Student: One phenylalanine, on a helix of ribosomal protein L7A from Hamiltosporidium, sits surrounded by side chains of a designed nanobody. That protein is our target, and residues are numbered sequentially along each chain, not by an antibody scheme.

The target sequence is: MKQTLESDIFDIKKLEKEQSDKILNILKDSNSYLTTYNQLMNIYEDIHGKRVSYIFVCQDDIQHTFIFQHLPLFARHYNIKLYKFPKGTQKVIEKICNKKFVNIISIFKDDPITVKIEKIFLL

The starting binder is: QLQLVESGGGLVQAGGSLRLSCTASGSTILMGWFRQGPGKEREFVAYIIVAIGFIYYADSVKGRFTISRDNAKNTLYLQMNSLKSEDTAVYYCAALAAGGRLPEVWGKGTRVTVSS

Computed backbone of the complex, before any changes:
Amino acid sequence: MKQTLESDIFDIKKLEKEQSDKILNILKDSNSYLTTYNQLMNIYEDIHGKRVSYIFVCQDDIQHTFIFQHLPLFARHYNIKLYKFPKGTQKVIEKICNKKFVNIISIFKDDPITVKIEKIFLL
Amino acid sequence: QLQLVESGGGLVQAGGSLRLSCTASGSTILMGWFRQGPGKEREFVAYIIVAIGFIYYADSVKGRFTISRDNAKNTLYLQMNSLKSEDTAVYYCAALAAGGRLPEVWGKGTRVTVSS
Repeated sequence: MKQTLESDIFDIKKLEKEQSDKILNILKDSNSYLTTYNQLMNIYEDIHGKRVSYIFVCQDDIQHTFIFQHLPLFARHYNIKLYKFPKGTQKVIEKICNKKFVNIISIFKDDPITVKIEKIFLL
Repeated sequence: QLQLVESGGGLVQAGGSLRLSCTASGSTILMGWFRQGPGKEREFVAYIIVAIGFIYYADSVKGRFTISRDNAKNTLYLQMNSLKSEDTAVYYCAALAAGGRLPEVWGKGTRVTVSS
């Protein structure tokens, strides 16, 4: 079924509530991550720029399809781990970041918080 | 405020070709095409990430449609070849403005009808 195959390709894996909460706590203790789509695209335009290890999105909190149609392929191409927060998380993230309209979080590969995040996914 | 104007729609026989255009009133970071057929939900067709030139096509149009962009004119093109009756739809351009916020901006659409 064409819809099922395309849906699988574009599906962004949802964080479990416990994983989401742990990631939010890590974000509270740092400000060294990117909070906009423009910032993410700008670092990748620079061939010598920094690279990211994780992208977290608030897909379920916003009604549009465009950014979320391309991000899974972008992430696969650059070997980035891509996840979405549970619905209702965007307002919490905006409070943590002290910014409005935060719908994407990008974590730098060489940032120490990447190691903390990796531990969340180890069982 | 960013505005998008589509053009190039029309009536074409199956197997034929059309070229759609979408002109943006300002700079964009992401542009793409969506379409809505009769009685169907709007579906993705193709996009380009302007800054890095990354292009992706929906499986249903890959190999038949080609997206391209004229950066000087802020214009996105969709070359549609080997058209089929299932390509009949209103085609919408969508974009994110450079430095802009969500949600994305949409054009009013241009109608494409493919006759058998």

What does the site look like?

Tutor: Every structure and outcome here is a computed prediction, with no binding measurement behind it. Your phenylalanine is target F66, met by binder L30, F34, Y47, A94 and E104. The site continues along target H70, L73, F74 and H77, and takes in another helical stretch bearing Y37, N38, M41 and E45.

Student: If we make L30H in the binder, do we lose affinity?

Tutor: Yes, predicted affinity falls. Binder L30 rests against target F66 and H70, and with histidine there the binder has no reliable placement. A polar ring is probably a poor stand-in for leucine against those aromatic side chains. The starting design remains the current lead.

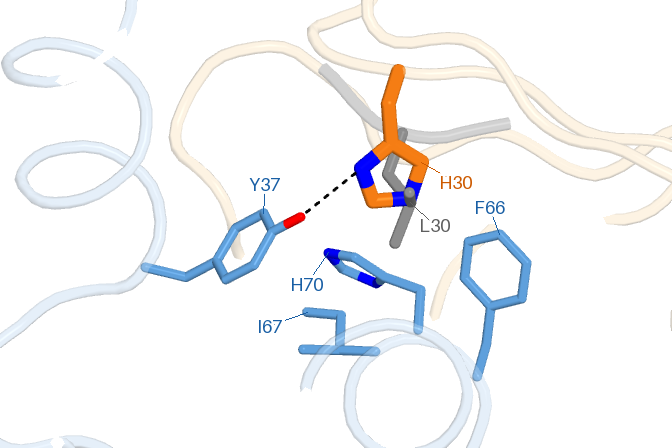
Binder L30H near target Y37, F66, I67 and H70, with the old side chain in gray, the new one in orange and target residues in blue. The close-ups each come from a single predicted structure, whose polar contacts are dashed; a bond that most other predictions lack is treated as absent in the text.

Student: Tell me whether I29L affects how the binder binds the target.

Tutor: It seems to: predicted binding improves. Leucine touches target Y37 and N38 just as isoleucine does, while binder Y47 loses a hydrogen bond to the backbone of target H70. The contacts don't explain the gain, though moving the side chain's branch outward may ease the fit. I29L is carried forward.

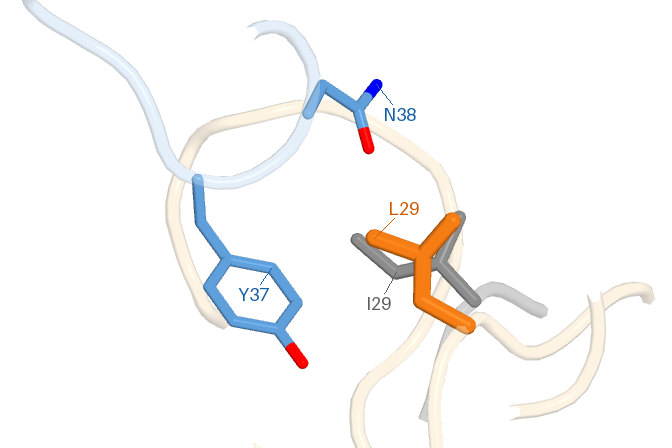
Binder I29L beside target Y37 and N38.

Student: Should L30G with L102V be considered a downgrade from the current lead?

Tutor: Yes, a predicted downgrade, with no trustworthy arrangement of the complex. Glycine removes the side chain that meets target F66 and H70, whereas binder L102 has no consistent contact in the current lead. That makes L30G the likelier cause, but this design doesn't separate the two.

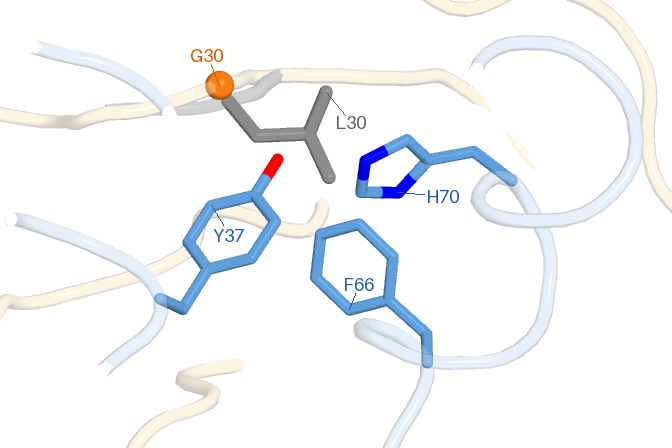
Binder L30G with target Y37, F66 and H70.

Student: Predict the outcome of Y47L on complex formation.

Tutor: Complex formation is predicted to be about the same. Leucine keeps the tyrosine's contacts with target F66 and H70 but not L73, while binder I52 picks up target Y44 and F74. The changes may offset each other, and Y47 stays.

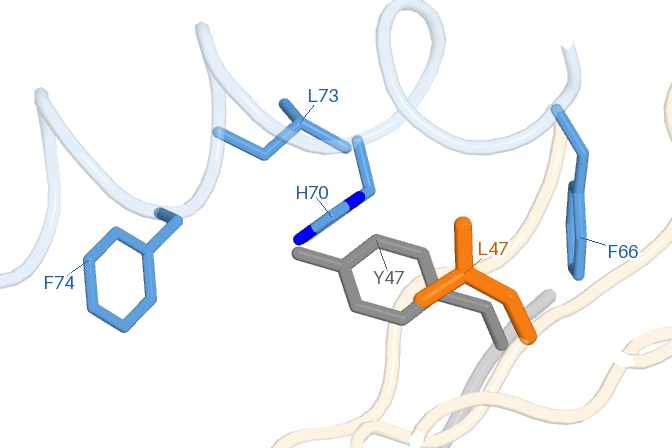
Binder Y47L among target F66, H70, L73 and F74.

Student: Is Y56M with G100S bad news for binding?

Tutor: No, the prediction is neutral. Methionine lies against target L73 as the tyrosine does, so that contact may not need a ring. Binder G100 only grazes target N38, and serine finds no lasting partner. Binder Y47 regains its bond to the target H70 backbone, but neither substitution is kept.

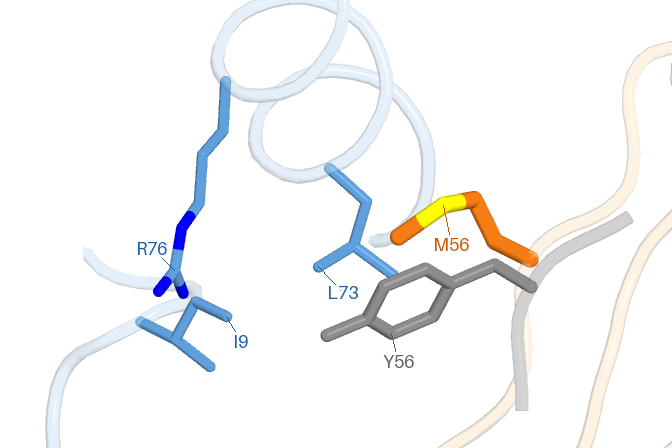
Binder Y56M near target I9, L73 and R76.

Student: In your view, is A51K a gain or a loss for binding?

Tutor: A predicted gain. Alanine touches target E45; lysine keeps that contact and adds a hydrogen bond to target N42. A long, positive side chain plausibly suits this polar, acidic patch. Binder I52 also gains target Y44, and binder D59 is no longer close to the like charge of target E6. The current lead now carries I29L and A51K.

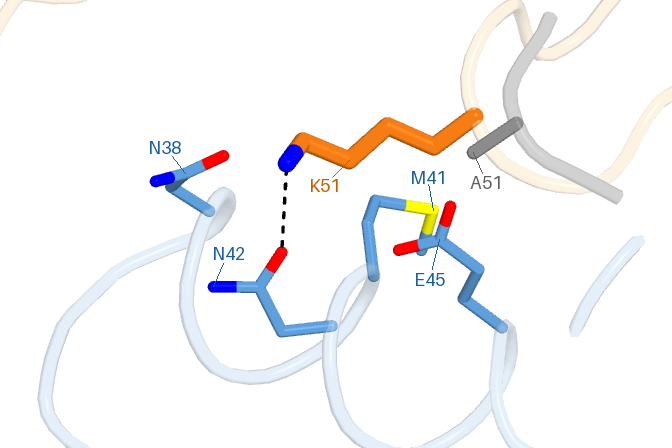
Binder A51K with target N38, M41, N42 and E45.

Student: If we make E104D, does it cost affinity?

Tutor: Yes, modelled affinity drops. Binder E104 lies along target H64, T65 and F66 and hydrogen bonds to the backbone of the last two. Aspartate has the same charge but keeps only the packing against F66, presumably because it is one carbon shorter. Binder Y47 also loses a hydrogen bond to target H70, and binder L102 leaves target Y37. A new salt bridge from binder K51 to target E45 doesn't make up the difference.

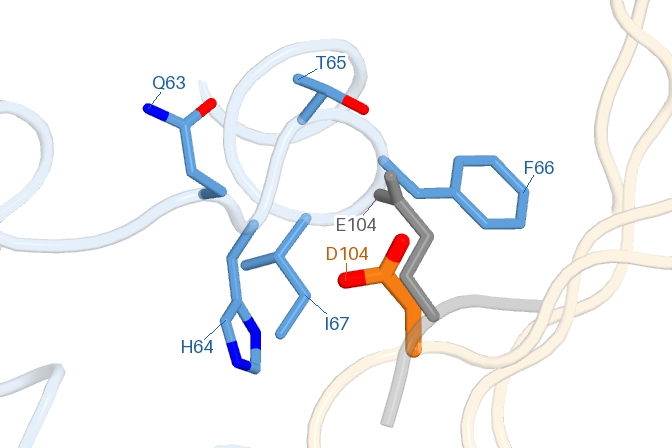
Binder E104D beside target Q63, H64, T65, F66 and I67.

Student: Tell me whether E104V affects binding.

Tutor: It seems to: predicted binding weakens sharply, and no dependable complex emerges. Valine's side chain is short and cannot form hydrogen bonds. Together with aspartate, it suggests that the target backbone at T65 and F66 calls for an acceptor with glutamate's reach.

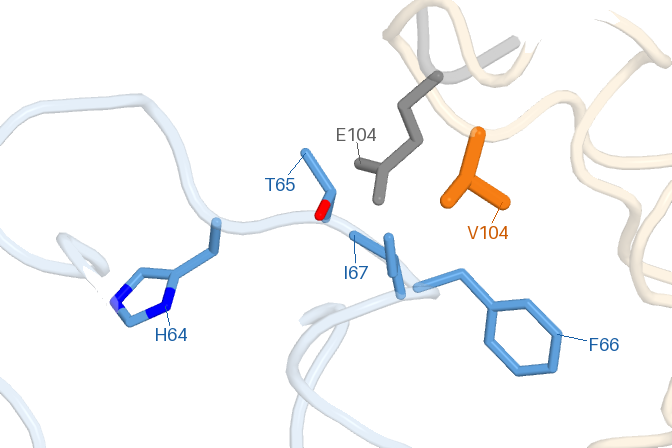
Binder E104V beside target H64, T65, F66 and I67.

Student: Does L30W count as a downgrade from the current lead?

Tutor: Yes, a large predicted downgrade. Tryptophan still meets target F66 and H70. Binder W106 even gains target F66, and binder K51 gains packing with target N42 and a salt bridge to E45. The contacts don't account for the loss; the big ring may simply fit badly in a space suited to leucine.

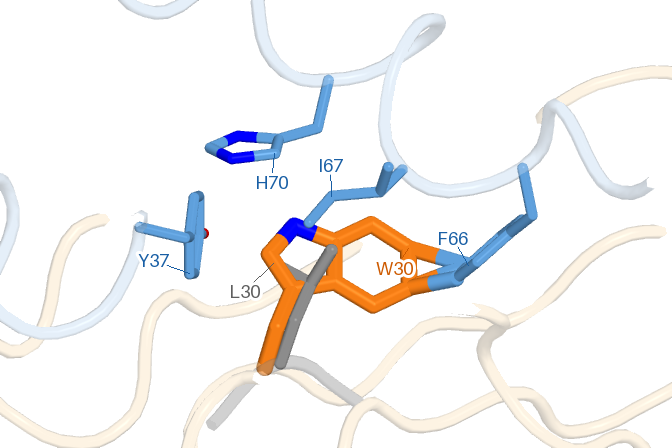
Binder L30W among target Y37, F66, I67 and H70.

Student: What do you predict L29H does to complex formation?

Tutor: Complex formation is predicted to be disfavoured. In the current lead, binder L29 leans on target Y37. Histidine keeps that and adds packing and a hydrogen bond with target N38, but binder Y47 loses its bond to target H70. The new bond may not repay that loss and the cost of taking a polar ring out of water.

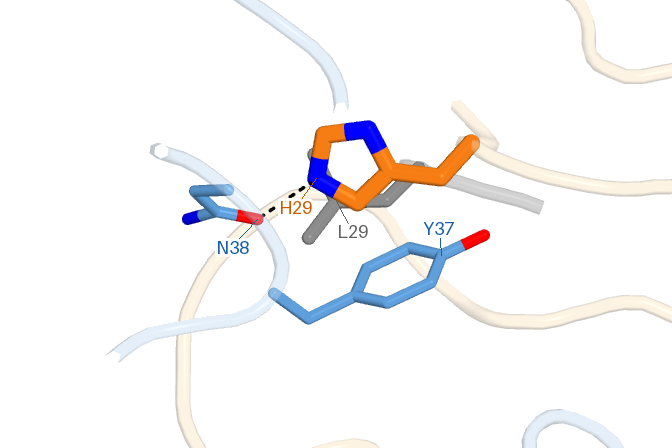
Binder L29H next to target Y37 and N38.

Student: Plainly, is M31R bad news for binding?

Tutor: Yes, predicted binding suffers. Methionine and arginine both merely brush target F66, so direct contact explains little. Binder Y47 again loses its hydrogen bond to target H70, which may reflect an indirect disturbance from the new charge.

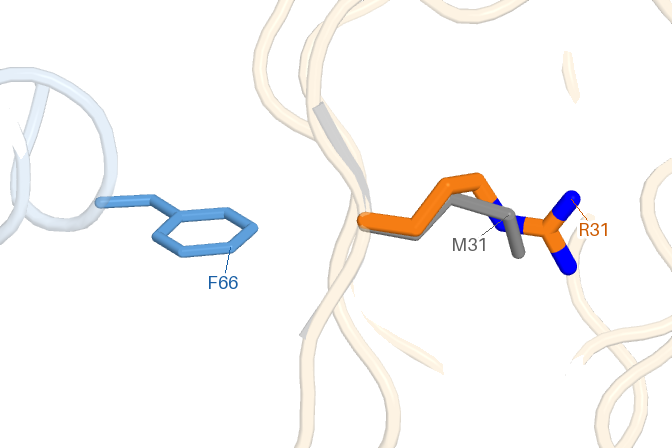
Binder M31R with target F66.

Student: Is F54H with L102S a gain or a loss, as you see it?

Tutor: A large predicted gain. Binder F54 touches target H77, while histidine reaches both H77 and Y78. Serine at binder 102 keeps the contact with target Y37, though the backbone hydrogen bond to target H64 goes. The binder shifts its position, and its K51 takes over target M41 from its I49 and forms a salt bridge with target E45. The smaller side chains may allow better seating, but neither substitution can be credited alone. Both join the current lead.

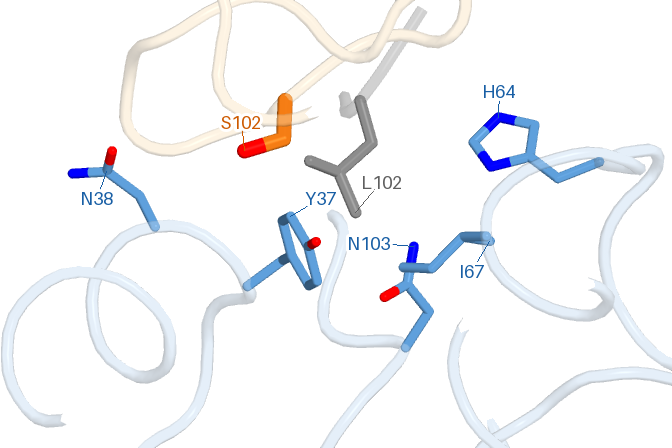
Binder L102S near target Y37, N38, H64 and I67.

Student: If we make I49S and R101P, do we lose affinity?

Tutor: Yes, computed affinity falls. Binder I49 sits against target H70 and F74, whereas serine hardly reaches H70. Binder R101 lies on target F101, which proline only skims. Binder Y47 loses both hydrogen bonds to target H70, although binder I52 gains target F74. Lost packing at either substituted position could be responsible.

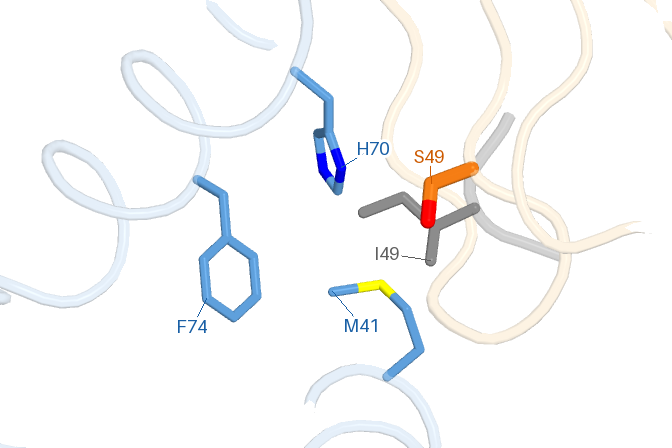
Binder I49S with target M41, H70 and F74.

Student: Tell me whether L30K changes binding.

Tutor: It seems to: predicted binding is far weaker, and the binder cannot be placed with confidence. Lysine would bring a charge to where leucine covers target F66 and H70. With histidine, glycine and tryptophan also in poorer designs, I infer that this position needs a medium-sized, nonpolar side chain.

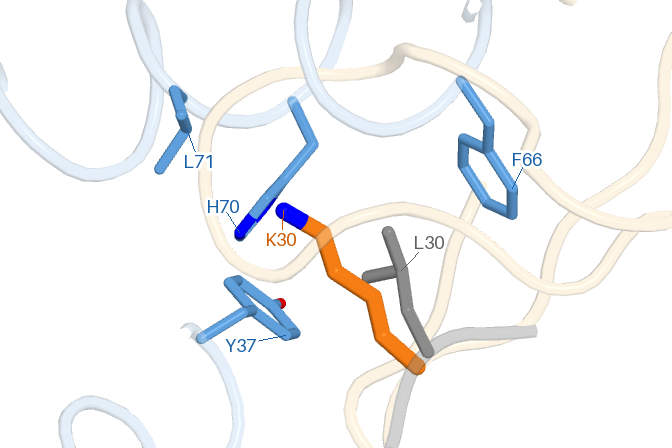
Binder L30K, laid onto the earlier design's pose, with target Y37, F66, H70 and L71.

Student: Should we regard H54Y with A94L as a downgrade from the current lead?

Tutor: Yes, a steep one in the prediction. Tyrosine keeps target H77 but loses Y78, and leucine touches target F66 as alanine does. The binder shifts, its Y47 losing the bond to the target H70 backbone and its K51 leaving target M41. Both substitutions add bulk, so either might push it out of place.

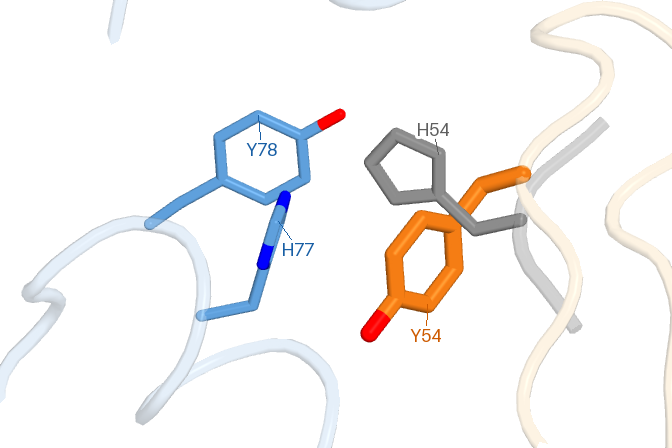
Binder H54Y beside target H77 and Y78.

Student: Predict the effect of Y47R on complex formation.

Tutor: It is expected to be disfavoured. Binder Y47 spans target F66, H70 and L73, hydrogen bonding to both the side chain and backbone of H70. Arginine retains only the F66 contact and a bond to the H70 side chain. Since leucine is tolerated here in an earlier design, nonpolar coverage of F66 and H70 may be what arginine lacks.

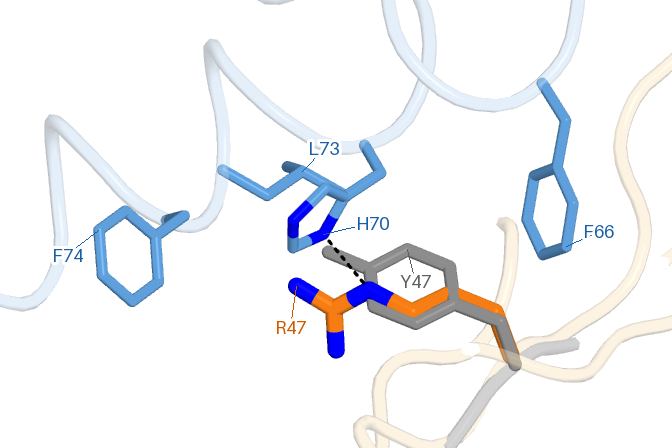
Binder Y47R among target F66, H70, L73 and F74.

Student: Which design comes out best overall?

Tutor: The one carrying I29L, A51K, F54H and L102S. It is predicted to bind far better than the start, with a confidently modelled interface.

Its sequence is: QLQLVESGGGLVQAGGSLRLSCTASGSTLLMGWFRQGPGKEREFVAYIIVKIGHIYYADSVKGRFTISRDNAKNTLYLQMNSLKSEDTAVYYCAALAAGGRSPEVWGKGTRVTVSS

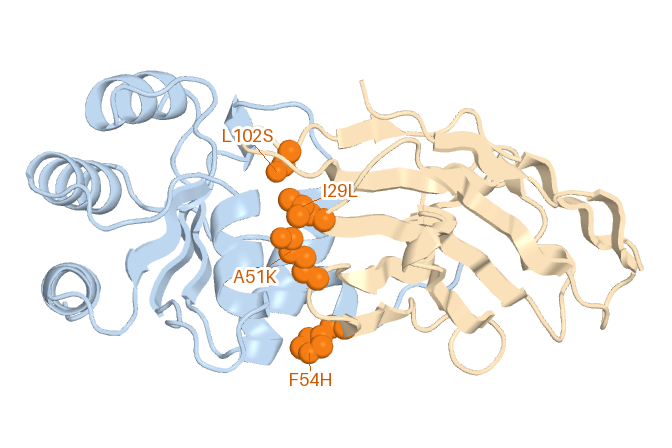
The whole final complex, with the target in pale blue, the binder in pale orange and side chains that differ from the start as orange spheres.

Student: What does this target want from a binder?

Tutor: The predictions favor a snug, largely nonpolar cover over target F66 and H70, with leucine at binder 30 and an uncharged packing residue such as tyrosine at 47, supported by binder F34, I49 and A94. Beside it, they favor glutamate at binder 104, long enough to bond to the backbone of target T65 and F66.

Around that core, they favor leucine at binder 29 against target Y37, and lysine at binder 51 toward target N42 and E45. Binder H54, against target H77 and Y78, and binder S102, against target Y37, are supported only as a pair.

They argue against polar, charged or oversized residues at binder 30, shorter ones at 104, histidine at 29, and arginine at 31 or 47. The pairs L30G with L102V, I49S with R101P, and H54Y with A94L also fare poorly. Extra contacts alone don't secure better predicted binding here; side chains seem to need the size and polarity that suit their patch of the target.